Q: What is the target, and where does the binder sit on it?

A: It is a NACHT C-terminal cysteine and histidine-containing domain protein from Picosynechococcus sp. PCC 7003, possibly just one domain of it. The site is a mostly helical surface where aromatic and basic side chains mix.

Q: The target sequence is MQTDTISQTLPARRRTAKRISERSLQPKSSREQALASQSLLKKLNKETNLDQRTRLVARLSAYVPDHPEIIPNLLTALRQARRKSTLKLAVDTLGQLIDLEQLPLVLPQVKHIYQTVTPNSPNRRYCYKLLWDWSKTLPYEAFQQAWSSC

The starting binder, a 91-residue minibinder, is SKKQEKQAKKIVKDALELLEDQIKSSGKGTKFMLKILYNDLKKVKSLKDFKDSRQVFEFIPDEPVDKGYMSKKNSKKFRKIYKEFIDLINQ

Modelled complex:
């Protein structure tokens, strides 16, 4: 290397801006996770707006997926939310959270919501999408048994 | 109007026939879910019922091919039926 001038000294390499997205997905330390979940719970305890409560419990599910407030708040969103973004978030979160053990407890409630909300509402359509996703992704016999238990 | 009621009955009939066809070729989960729509649509007796059945017509064009719920051929037919539905209810 006769001259180390130009090509090596150019800071043309920017810091990787795409790290912002990947950093938001990186695991956090146990302490950071505990503080984040405690902060979310404090906000949830004060929050009365349905759309905001739905966002809070969806975020909480990443830290404490078995927290007892998560499923009831997501079901309330399916029943009462008016914004499609809130309904979609509730469907996506429930679709990720509910496994075979929980299906008999949750599916009958989604079915009831589907059957009782206004027929021309987006709430009914989003409930139907969730039910259909379960009918395709979970064992059919478990789905059918949970559907019939009402 | 009587013209609208006749048109709605044709749209419902076409949709029911298409659902029957898709059901015959569908796996258990998809067949079960399509039967729910079929049974809801069979209950349509008035223009109000027809307008209230919008969820049936809206779901079918959104995701059925991408998720393997419906054949490409039947999905295309349902999109045409959905267009007729929308045109009628916006009269």
């Amino acid at each position: 290397m006769q001259t180390d001038t130009i090509s090596q000294t150019l800071p043309a390499r920017r810091r990787t801006a795409k790290r912002i997205s990947e950093r938001s997905l990186q695991p956090k330390s146990s302490r950071e996770q505990a503080l984040a979940s405690q902060s979310l719970l404090k906000k949830l305890n004060k929050e009365t707006n349905l759309d905001q409560r739905t966002r809070l419990v969806a975020r909480l599910s990443a830290y404490v997926p078995d927290h007892p407030e998560i499923i009831p708040n997501l079901l309330t969103a399916l029943r009462q939310a008016r914004r499609k973004s809130t309904l979609k978030l509730a469907v996506d979160t429930l679709g990720q959270l509910i496994d075979l053990e929980q299906l008999p407890l949750v599916l009958p409630q989604v079915k009831h919501i589907y059957q009782t909300v206004t027929p021309n509402s987006p709430n009914r359509r989003y409930c139907y999408k969730l039910l259909w996703d379960w009918s395709k992704t979970l064992p059919y016999e478990a789905f059918q048994q949970a559907w019939s238990s009402c | 109007s009587k013209k609208q009621e006749k048109q709605a009955k044709k749209i419902v009939k076409d949709a029911l026939e298409l659902l029957e066809d898709q059901i015959k070729s569908s796996g258990k989960g998809t067949k079960f879910m399509l039967k729910i729509l079929y049974n809801d649509l069979k209950k349509v007796k008035s223009l109000k019922d027809f307008k209230d059945s919008r969820q049936v017509f809206e779901f079918i064009p959104d995701e059925p091919v991408d998720k393997g719920y419906m054949s490409k051929k039947n999905s295309k037919k349902f999109r045409k039926i959905y267009k007729e539905f929308i045109d009628l209810i916006n009269q």

How do they meet?

A: The binder's second and third helices and a following loop cover target Tyr128, Trp132 and their neighbours. All structures and binding outcomes here are computed estimates, not measurements. Each variant is compared with the parent sequence, the best design so far.

Q: Binder Lys51 and Glu58, in helix 3, graze target Asn120 and Arg125 respectively. How is K51P/E58A categorised?

A: As affinity-reducing, by prediction. Both marginal contacts persist, but binder Tyr69 loses its hydrogen bond to target Asp133. Proline may strain the helix, though the replacements are not separated.

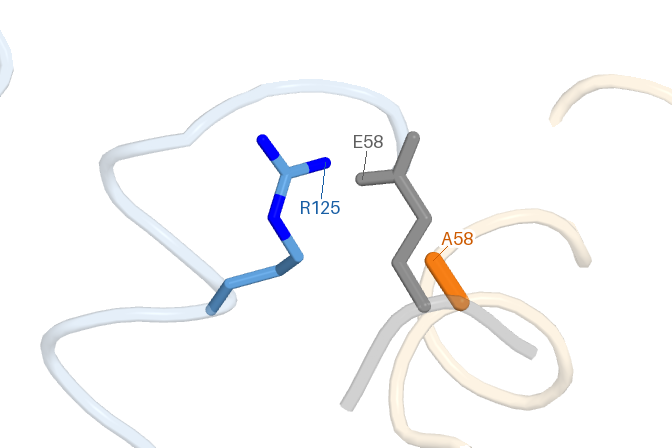
E58A beside target Arg125, with the old side chain gray, the new one orange and target residues blue. The close-ups each come from a single predicted structure, whose polar contacts are dashed; the description keeps to bonds found in a majority of the models.

Q: Binder Met33, in helix 2, lies against target Tyr128, Leu131, Trp132, Ser135 and Phe143, while binder Gln55 meets target Arg125. Would you expect M33L/Q55R to destabilise the complex?

A: Yes, severely, and no reliable binding arrangement is predicted. Branched leucine may fit worse than flexible methionine, or the new arginine may repel target Arg125.

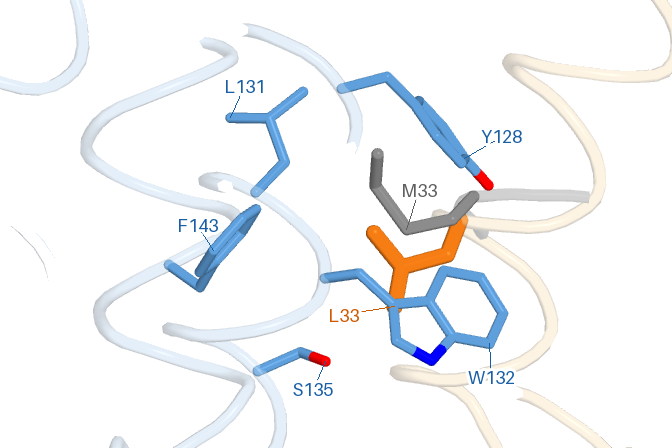
M33L among target Tyr128, Leu131, Trp132, Ser135 and Phe143.

Q: Binder Phe32, in helix 2, rests on target Phe143 and Trp147. Is F32Y predicted to be the better binder?

A: No, worse. Tyrosine keeps both contacts and adds target Tyr140 and Gln144, while binder Tyr69 loses its hydrogen bond. The hydroxyl may be costly to bury in this aromatic patch.

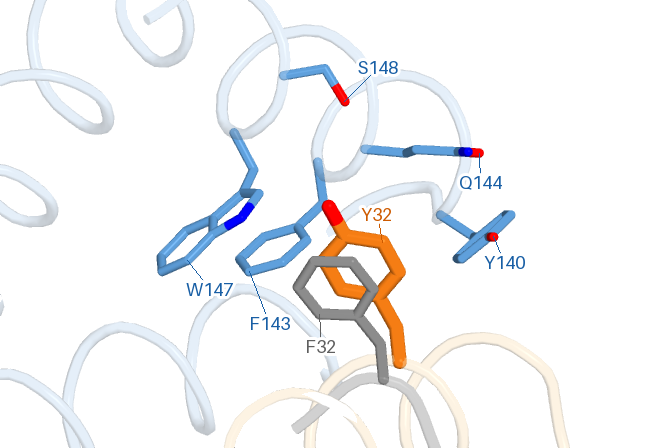
F32Y with target Tyr140, Phe143, Gln144 and Trp147.

Q: Binder Glu17, in helix 1, has no lasting target contact, and Thr30, in helix 2, touches target Trp132. Is binding diminished in E17K/T30A?

A: Yes, in the prediction. Ala30 still reaches Trp132, but binder Phe59 loses that residue and binder Tyr69 loses target Lys136. Looser packing may be responsible, with neither replacement singled out.

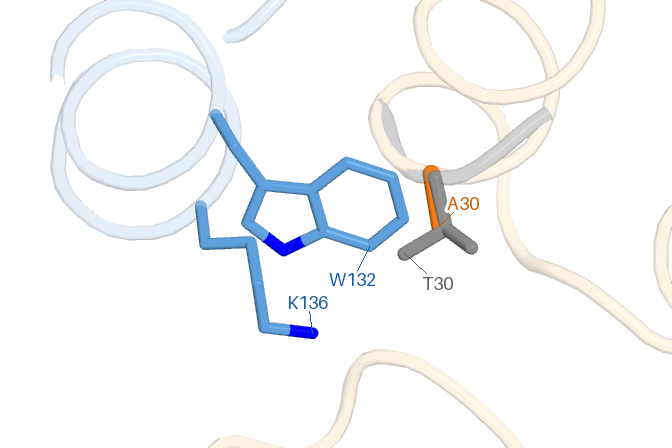
T30A near target Trp132 and Lys136.

Q: Binder Phe32 and Met33 together span the target's hydrophobic surface from Tyr128 to Trp147. Does F32N/M33I give better affinity than the parent sequence?

A: No, predicted affinity is far poorer, with no dependable placement of the binder. Small, polar asparagine and branched isoleucine probably cover this surface badly, but their effects cannot be told apart.

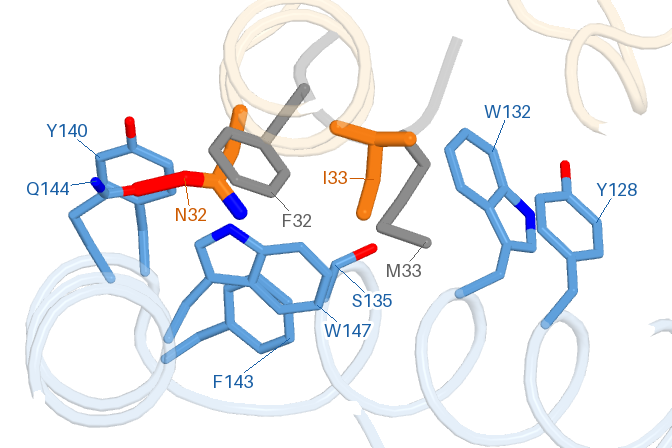
F32N/M33I with target Tyr128, Trp132, Phe143 and Trp147.

Q: In helix 3, binder Glu58 skims target Arg125 and Pro64 makes no steady contact. What is the net effect of E58D/P64F?

A: A predicted gain in binding, so this becomes the parent sequence. Asp58 stays clear of the target, while Phe64 packs against target Trp132. That aromatic pairing is a plausible cause, although it is not tested alone.

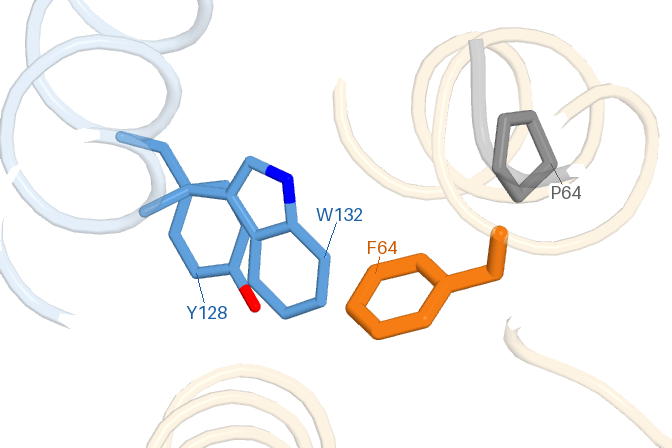
P64F beside target Tyr128 and Trp132.

Q: Binder Asp52, in helix 3, sits against Asn120 in a target loop. Which category does D52R fall into?

A: It is predicted to reduce affinity. Arginine only brushes target Thr118, Pro119 and Asn120. The short acid probably fits better, and positive charge may be unwelcome near the target's arginines.

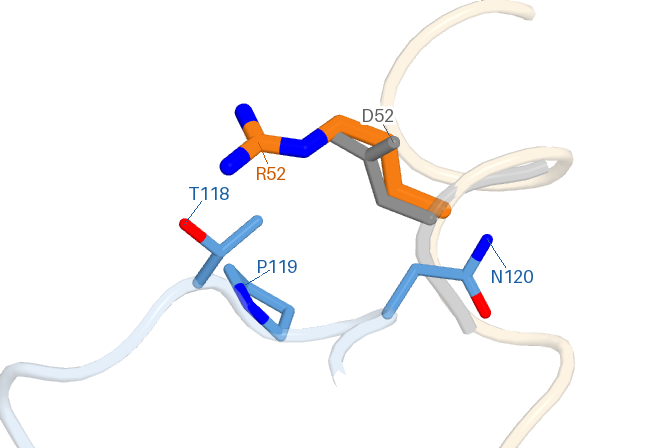
D52R near target Thr118, Pro119 and Asn120.

Q: Binder Phe32 now contacts target Tyr140, Phe143 and Trp147. Would F32K destabilise the complex?

A: Yes, greatly, according to the model, which finds no convincing bound position. Lysine presumably brings charge into a patch that favours a nonpolar ring.

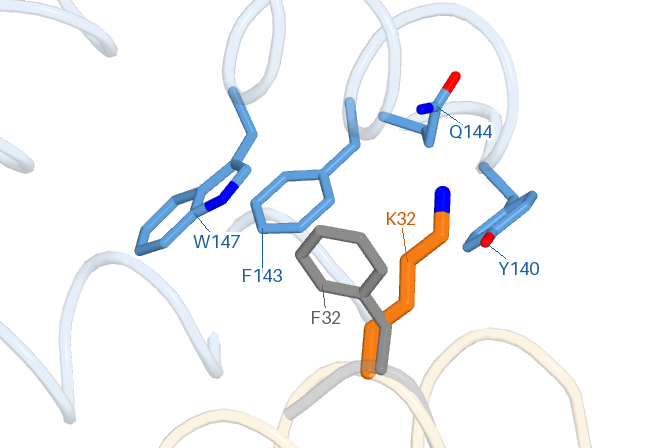
F32K laid onto the earlier design's pose, with target Tyr140, Phe143, Gln144 and Trp147.

Q: With binder Phe32 on those same three rings, is F32R predicted to bind better?

A: No, much worse, even though arginine touches all three. Its flat end can stack on rings, but burying the charge probably costs too much. Keeping contacts does not guarantee keeping their value.

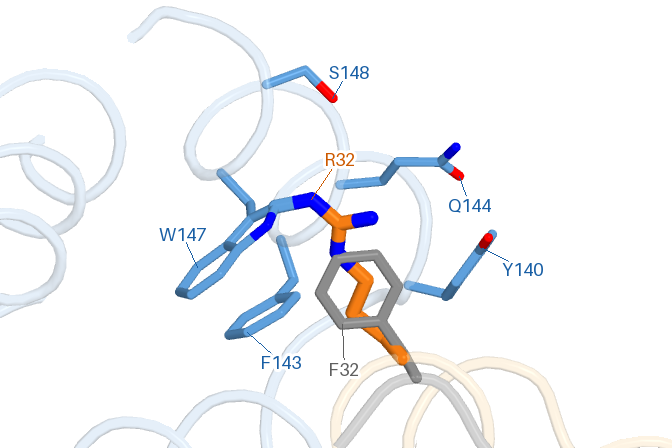
F32R with target Tyr140, Phe143, Gln144 and Trp147.

Q: Binder Met33 fills the space between target Tyr128, Leu131, Trp132, Ser135 and Phe143, and binder Leu37, one turn along, leans on Tyr128. Does M33A/L37V diminish binding?

A: Yes, it is predicted to. Ala33 retains only Trp132, and Val37 scarcely reaches Tyr128. Shortening both side chains probably leaves the hydrophobic centre underfilled.

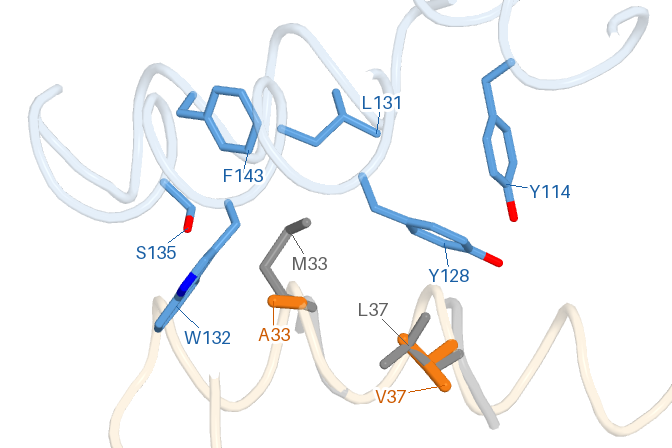
M33A/L37V with target Tyr128, Leu131, Trp132 and Phe143.

Q: Binder Gly29, early in helix 2, lightly touches target Ser135, Lys136 and Tyr140. Does G29P improve on the parent sequence's affinity?

A: Yes, predicted affinity is better, and the replacement is kept. Proline settles against Ser135 and Tyr140. Its ring adds nonpolar surface and may stiffen the start of the helix, where proline is often tolerated.

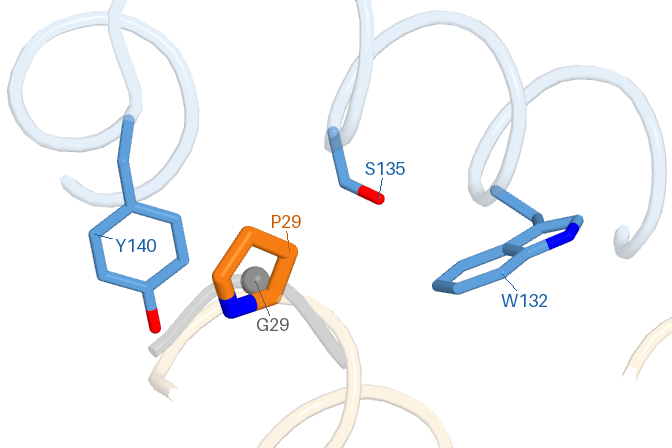
G29P with target Trp132, Ser135 and Tyr140.

Q: Binder Tyr69, in the loop after helix 3, contacts target Trp132 and Lys136. What net effect does Y69I have?

A: A computed loss in binding. Isoleucine keeps only Trp132, and binder Phe64 loses contact with target Tyr128. The broader tyrosine probably covers this edge better.

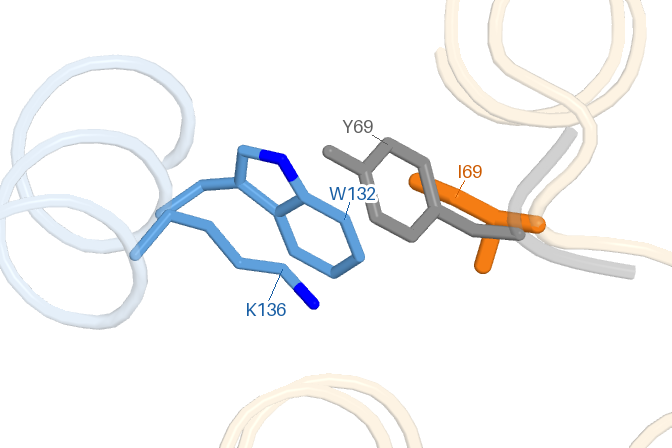
Y69I beside target Trp132 and Lys136.

Q: Binder Asp87, in helix 4, has no steady target contact. How would you categorise D87K?

A: As affinity-neutral in the prediction, and it is not adopted. Lysine also stays off the target, which probably explains why reversing the charge matters little.

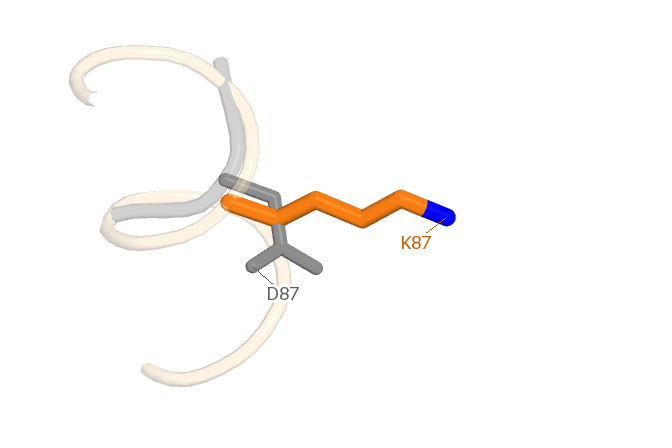
D87K, with no target residue close enough to be drawn.

Q: Binder Thr30 now only grazes target Trp132, and Val44, in a loop, is away from the interface. Would you expect T30A/V44I to destabilise the complex?

A: Yes, the predicted destabilisation is large. Ala30 packs against Trp132, binder Glu63 loses its contact there, and Ile44 stays off the target. These shifts do not explain so large a drop. Both variants containing T30A fare worse, but neither isolates it.

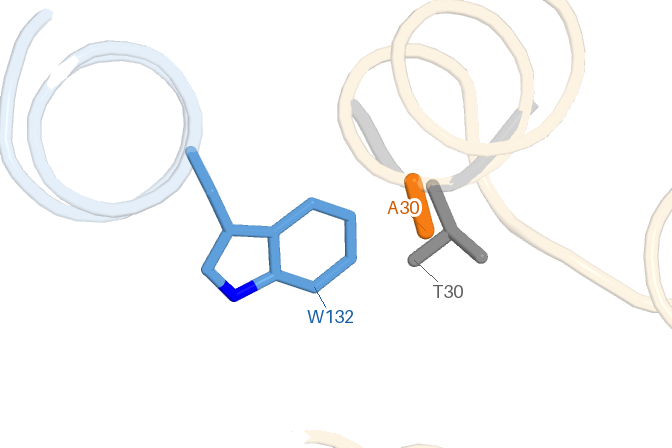
T30A beside target Trp132.

Q: Binder Lys35, in helix 2, and Pro61, in helix 3, make no lasting target contacts. Is K35E/P61K predicted to be the better binder?

A: Yes, and it becomes the parent sequence. Neither new residue engages the target, but binder Asp40 gains a hydrogen bond to target Tyr128, while binder Met33 loses its backbone bond to that residue. The benefit may be indirect, perhaps from removing a helical proline or lowering positive charge on helix 2.

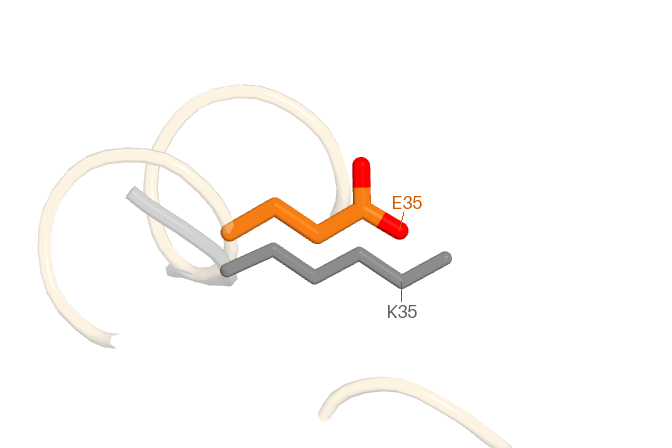
K35E, with no target residue close enough to be drawn.

Q: Binder Glu63, in helix 3, lies against target Lys129. Is binding diminished in E63V?

A: No, predicted binding is about the same, so the parent sequence stands. Valine contacts target Trp132 instead, perhaps trading one modest interaction for another.

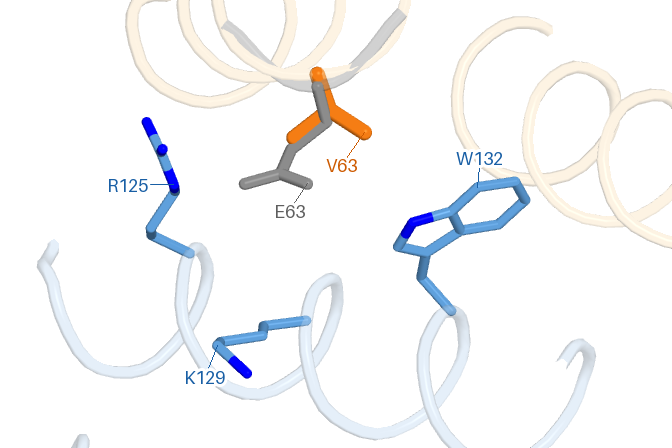
E63V with target Arg125, Lys129 and Trp132.

Q: Which design comes out best overall?

A: The one carrying G29P/K35E/E58D/P61K/P64F, which is predicted to bind far better than the start, with a confidently modelled interface. Its sequence is SKKQEKQAKKIVKDALELLEDQIKSSGKPTKFMLEILYNDLKKVKSLKDFKDSRQVFDFIKDEFVDKGYMSKKNSKKFRKIYKEFIDLINQ

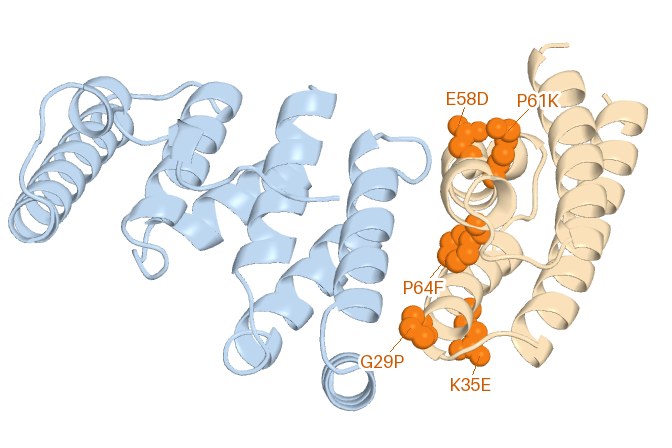
The whole final complex, with the target pale blue, the binder pale orange and side chains that differ from the start as orange spheres.

Q: What does this target want from a binder?

A: The predictions favour nonpolar cover for its aromatic residues. On binder helix 2, that means Pro29 against target Ser135 and Tyr140, and Phe32 among target Tyr140, Phe143 and Trp147. Binder Met33, Ile36 and Leu37 gather around target Tyr128. From helix 3 and the following loop, binder Phe59, Phe64 and Tyr69 surround target Trp132.

Binder acids suit the rim: Asp40 pairs with target Arg124 and hydrogen-bonds to target Tyr114 and Tyr128, Asp62 pairs with target Arg125, and Asp52 meets target Asn120. Binder Lys28 complements target Glu141. Some of these contacts, including those of Ile36, Asp40 and Phe59, are modelled but never probed by replacement.

The predictions argue against a positive charge or a hydroxyl-bearing ring at binder position 32, arginine at 52 and isoleucine at 69. They also favour keeping binder Met33 and Thr30, though that evidence comes only from paired replacements. Binder positions 63 and 87 appear more forgiving.